# Nanobody edits against a Simiduia CENP-V/GFA protein

A tyrosine on one of the target's strands stands out in this site, with four hydrophobic side chains of the starting nanobody gathered around it. The target is a CENP-V/GFA domain-containing protein from Simiduia.

Target sequence: MHKSEERTLNRKAECCCGQLSVEVYGEPYLHSICHCSDCKKRTGSAFGISSYFKKDAVIAQSGKTDQYSFYHKEKNHEQIRHFCSSCGTTLYWYVSSFPDLVGIAGGCFIEDSLGEPTYSISHGGKLPWVRISEDIETNA

Starting nanobody: EVQLVESGGGLVQAGGSLRLFCAASGFTFDDYIVAWLRQAPGKRREWVALIILPDYLEYADSVKDRFTISRDNAKNTVSLQMNSLKPEDTAIYFCARWKNAVDKLWGQGTQVTVSS

Numbering is sequential along each chain and follows no antibody scheme. All structures are predictions, and each outcome comes from comparing modelled interfaces, with nothing measured. Each mutant is judged against its parent, the best design so far.

## 1. Positions 29, 33, 55 and 98

Changing the binder's phenylalanine 29 to leucine, isoleucine 33 to asparagine, aspartate 55 to asparagine and tryptophan 98 to tyrosine gives a predicted loss. In CDR1, Asn33 trades packing on target Leu30 and Tyr119 for a hydrogen bond to the Tyr29 backbone. Tyr98 in CDR3 keeps the tryptophan's partners, while binder positions 29 and 55 make no lasting contact. Lost hydrophobic packing may be responsible, though no edit is isolated.

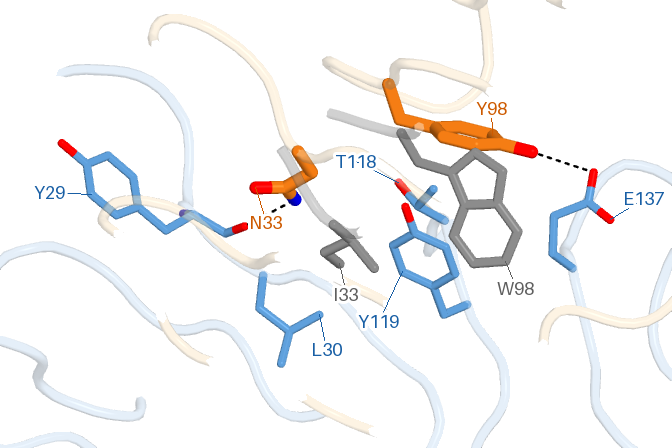
Tryptophan 98 to tyrosine and isoleucine 33 to asparagine, with old side chains gray, new ones orange, and target residues, including Leu30 and Tyr119, blue. Dashes in these pictures mark polar contacts in a single prediction; the text goes by what most predictions agree on, which may be fewer bonds.

## 2. Positions 56 and 104

Tyrosine 56 to glutamine in CDR2 and lysine 104 to glutamine in CDR3 bring a large predicted loss. In the parent, Tyr56 rests on target Ser97 and Phe98, while Lys104 forms a salt bridge with Glu137 and a hydrogen bond to the Asp135 backbone. The mutant cannot be placed reliably, so its contacts are unknown.

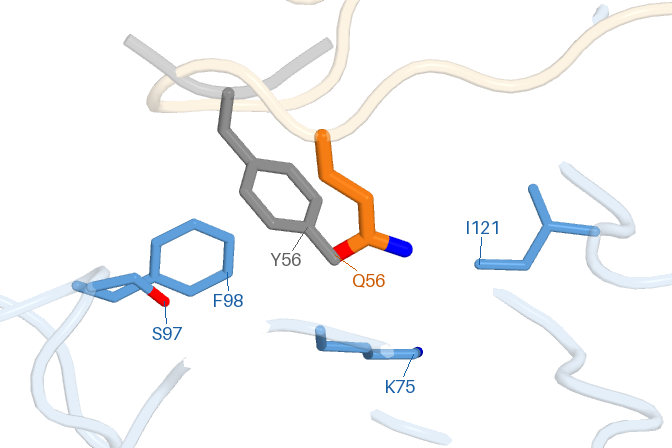
Tyrosine 56 to glutamine, with target Ser97 and Phe98.

## 3. Position 104

Lysine 104 to glycine produces a large predicted loss. Both links to target Asp135 and Glu137 disappear, suggesting that a long, positive side chain suits this acidic neighborhood.

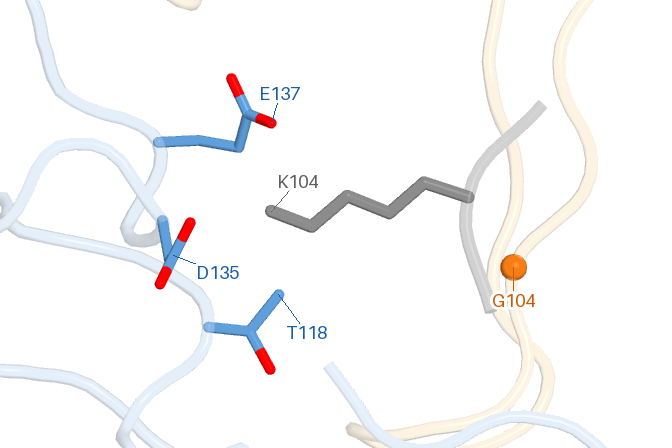
Lysine 104 to glycine, with target Asp135 and Glu137.

## 4. Positions 53 and 101

A large predicted loss follows leucine 53 to isoleucine in CDR2 and alanine 101 to leucine in CDR3. Leu53 lies against target Tyr29 and Phe98, whereas Ile53 only grazes Tyr29. Residue 101 shifts from target Glu116 to Thr118, and binder Lys104 loses its hydrogen bond. Either the altered branching or the added bulk could disturb the fit.

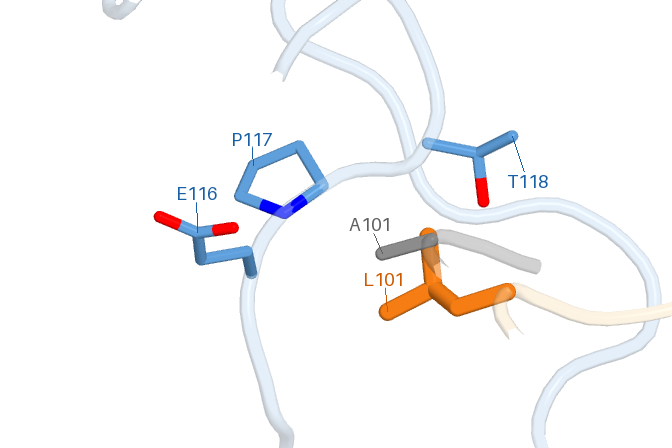
Alanine 101 to leucine, with target Glu116 and Thr118.

## 5. Position 104

Lysine 104 to arginine yields a predicted gain and is carried forward. Arg104 keeps the positive charge but leans on target Thr118 in place of the lysine's polar links. Framework Arg44 and Arg45 gain packing on target Thr138 and Glu137, respectively, so the benefit may come from a wider adjustment of the interface.

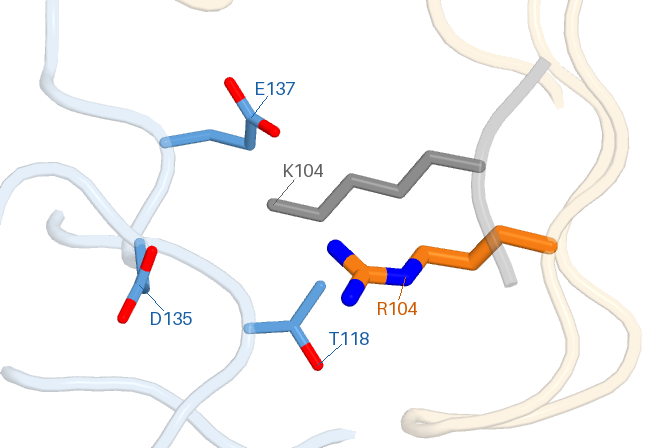
Lysine 104 to arginine, with target Thr118, Asp135 and Glu137.

## 6. Position 33

Isoleucine 33 to leucine results in a predicted loss. The side chain keeps target Leu30 but exchanges Tyr29 for Tyr119. The framework's new contacts through Arg44 and Arg45 vanish, which may explain the cost of so conservative an edit.

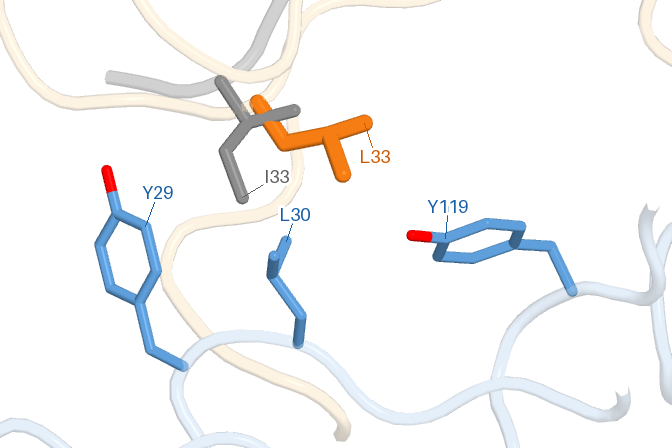
Isoleucine 33 to leucine, with target Tyr29, Leu30 and Tyr119.

## 7. Positions 56 and 98

Pairing tyrosine 56 to arginine with tryptophan 98 to serine gives a predicted loss. Arg56 still meets target Phe98 but brings positive charge near Lys75. The small Ser98 hardly reaches target Tyr119, where tryptophan covers both that residue and Thr118. Repulsion and reduced packing are both plausible causes.

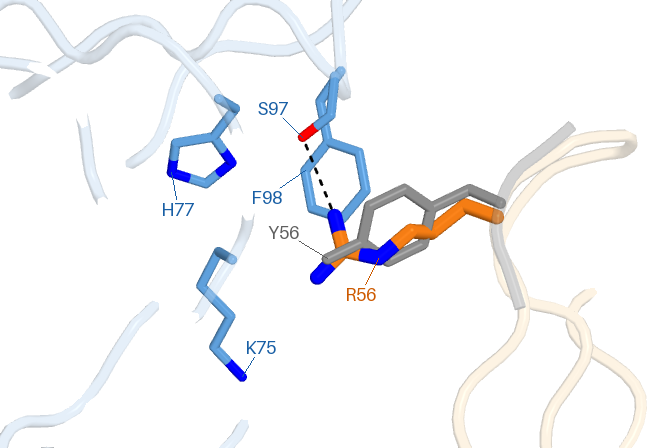
Tyrosine 56 to arginine, with target Lys75 and Phe98.

## 8. Positions 56, 99, 100 and 102

This mutant combines tyrosine 56 to arginine, lysine 99 to tyrosine, asparagine 100 to glycine and valine 102 to isoleucine, for a predicted loss. In CDR3, Tyr99 packs against target Pro28 and Tyr29, Gly100 swaps Glu27 packing for backbone hydrogen bonds, and Ile102 stays on Glu27. Arg56 again approaches target Lys75, and that repulsion may outweigh the added contacts.

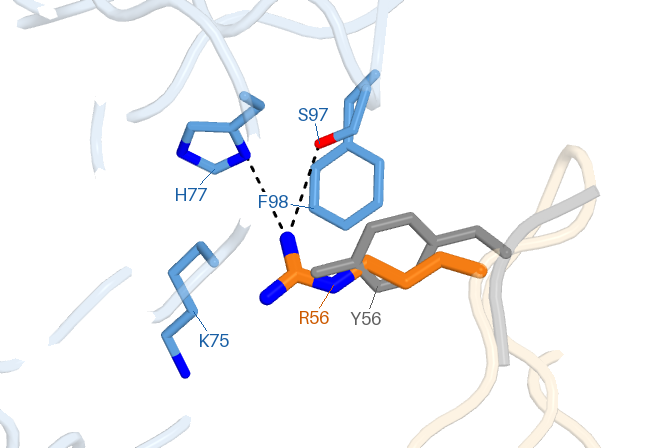
Tyrosine 56 to arginine, with target Lys75, Ser97 and Phe98.

## 9. Positions 32, 53, 98 and 99

Tyrosine 32 to glutamine, leucine 53 to glycine, tryptophan 98 to histidine and lysine 99 to arginine together deliver a predicted gain, and all four enter the parent. Gly53 replaces leucine's packing with a backbone hydrogen bond to target Tyr29. His98 gives up target Thr118 but adds a hydrogen bond to its packing on Tyr119. Gln32 and Arg99 merely brush target Tyr29.

In CDR1, Asp31 gains a backbone hydrogen bond to that same Tyr29 and a salt bridge with target Lys54. Smaller side chains may let these polar groups meet, but no single edit can take the credit.

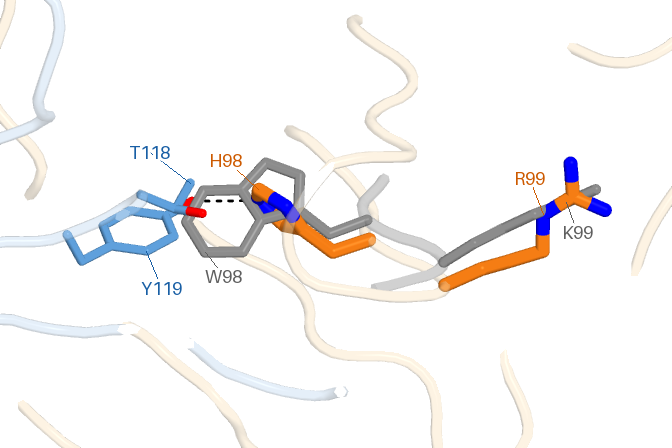
Tryptophan 98 to histidine and lysine 99 to arginine, with target Thr118 and Tyr119.

## 10. Position 33

On this parent, isoleucine 33 to leucine leaves the prediction about level and is not kept. Leu33 retains packing on target Tyr29 and Leu30 and adds a backbone hydrogen bond to Tyr29, perhaps offset by binder Asp31 losing its salt bridge.

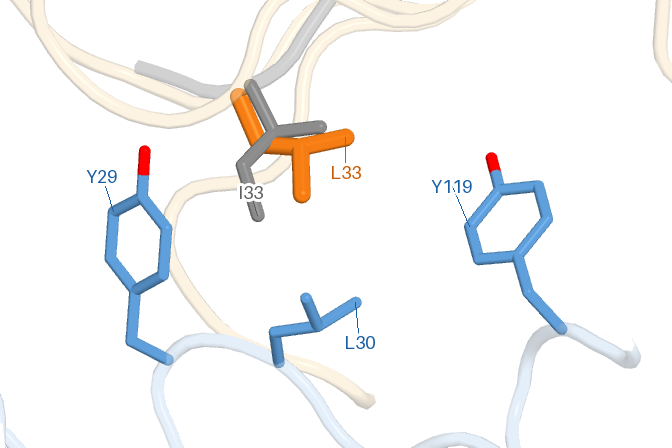
Isoleucine 33 to leucine, with target Tyr29 and Leu30.

## 11. Position 58

Glutamate 58 to phenylalanine in CDR2 makes little predicted difference, so the parent stands. A salt bridge with target Lys75 gives way to packing on Ile121, and binder Asp31 also loses its bridge. Hydrophobic contact apparently compensates.

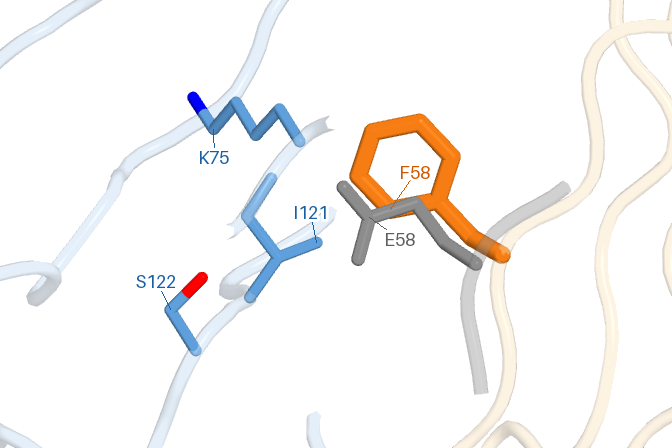
Glutamate 58 to phenylalanine, with target Lys75 and Ile121.

## 12. Positions 52 and 57

With isoleucine 52 to valine and leucine 57 to alanine, both in CDR2, the prediction is essentially unchanged, and the parent stays. The shorter Val52 loses target Leu30 but holds Phe98. Neither residue at 57 steadily contacts the target.

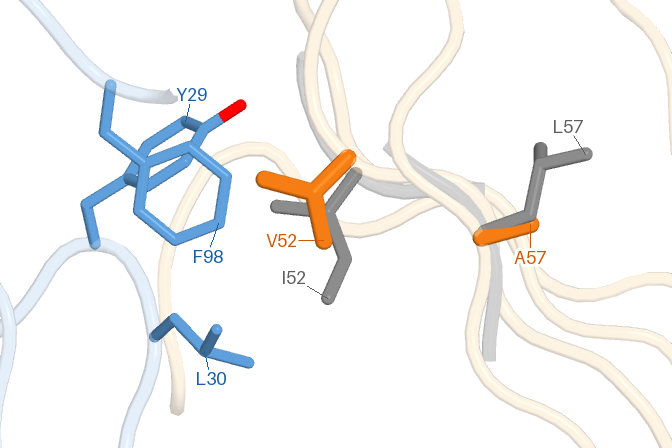
Isoleucine 52 to valine and leucine 57 to alanine, with target Leu30 and Phe98.

## 13. Position 53

Glycine 53 to serine is predicted to be neutral and is not adopted. The backbone hydrogen bond to target Tyr29 is replaced by glancing contact with Ser97 and Phe98, so that bond seems dispensable.

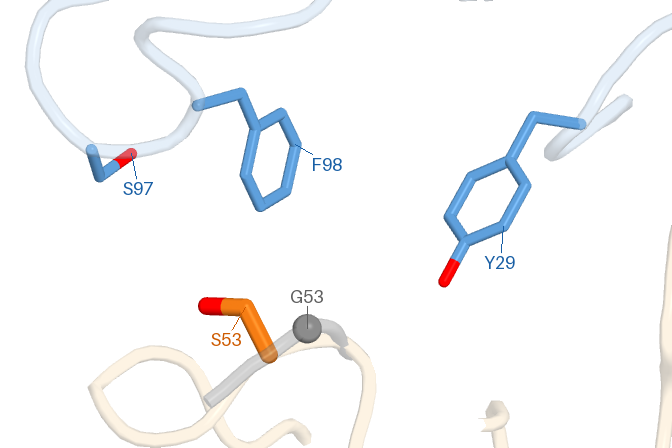
Glycine 53 to serine, with target Tyr29, Ser97 and Phe98.

## 14. Positions 33, 53, 100 and 104

Isoleucine 33 to leucine, glycine 53 to serine, asparagine 100 to arginine and arginine 104 to alanine add up to a predicted loss. Arg100 gains a salt bridge with target Glu27, but Ala104 abandons Thr118 and the Glu137 salt bridge that arginine makes in this parent. Binder Ala101 also loses its backbone pairing with target Pro28 and Tyr29. The first two edits are neutral individually, which points tentatively to the CDR3 pair.

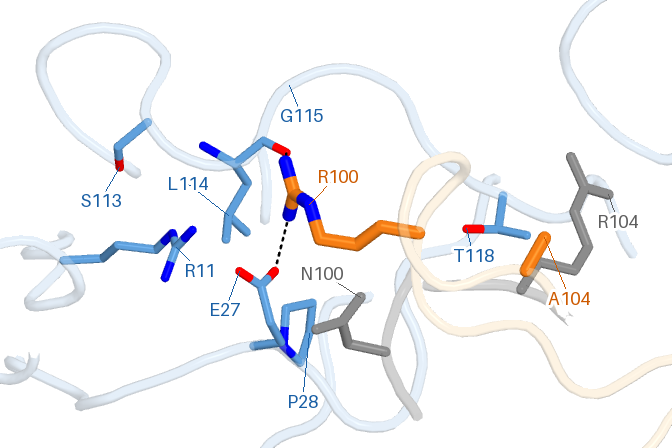
Asparagine 100 to arginine and arginine 104 to alanine, with the old binder laid onto the new pose beside target Glu27, Leu114 and Thr118.

## 15. Position 102

Valine 102 to alanine brings neither a predicted gain nor a loss, and valine stays. Alanine still reaches target Glu27, suggesting that the extra methyl groups contribute little.

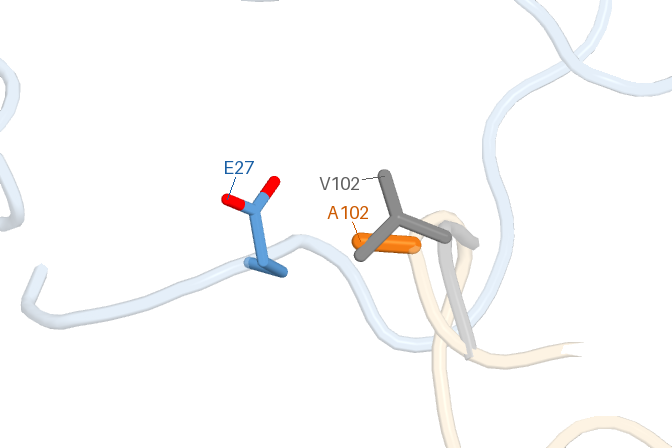
Valine 102 to alanine, with target Glu27.

## 16. Positions 33 and 57

Combining isoleucine 33 to leucine with leucine 57 to alanine gives a predicted gain, and both are kept. Leu33 adds its backbone hydrogen bond to target Tyr29 as in mutant 10, but binder Asp31 now retains its salt bridge, despite nearing target Asp100. Ala57 has no stable target contact. Each edit has appeared in a neutral mutant, and the contacts do not fully explain their joint effect.

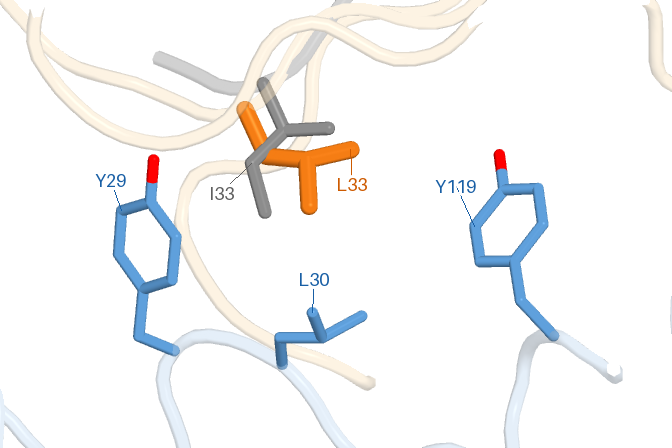
Isoleucine 33 to leucine, with target Tyr29, Leu30 and Tyr119.

## The resulting design

Mutant 16 is the best overall, with a confidently modelled interface and a large predicted gain over the start. It carries Gln32, Leu33, Gly53, Ala57, His98, Arg99 and Arg104.

Final sequence: EVQLVESGGGLVQAGGSLRLFCAASGFTFDDQLVAWLRQAPGKRREWVALIIGPDYAEYADSVKDRFTISRDNAKNTVSLQMNSLKPEDTAIYFCARHRNAVDRLWGQGTQVTVSS

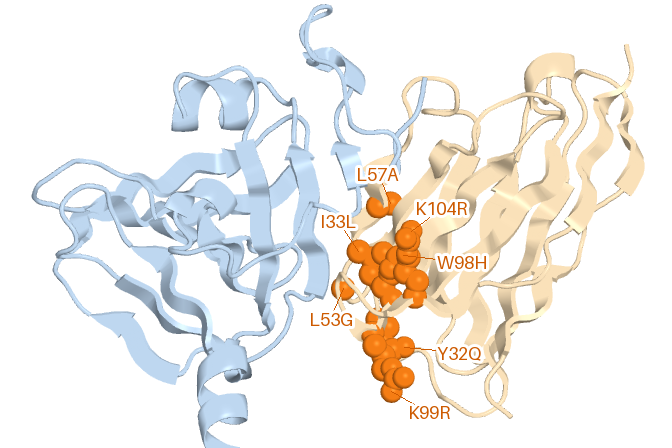
The final complex, with the target pale blue, the binder pale orange and side chains that differ from the start as orange spheres.

## What the target wants

The predictions favor a binder that spans three target regions. Around Tyr119, they favor packing from binder Trp47 and Leu50, with a ring such as histidine at 98. Around target Tyr29, Leu30 and Phe98, they favor aliphatic side chains at 33 and 52, tyrosine at 56 and, in the later parents, a small residue at 53. Whether leucine suits 33 depends on the accompanying edits. Along the target's acidic tail, the unedited framework residues 44 to 47 supply many contacts, and position 104 does best with a long, positive side chain, preferably arginine.

Binder positions 58 and 102 tolerate the alternatives tried. The predictions argue most clearly against removing the side chain at 104. On the weaker evidence of combined edits, they also discourage arginine at 56 beside target Lys75, asparagine at 33, and isoleucine at 53 paired with leucine at 101.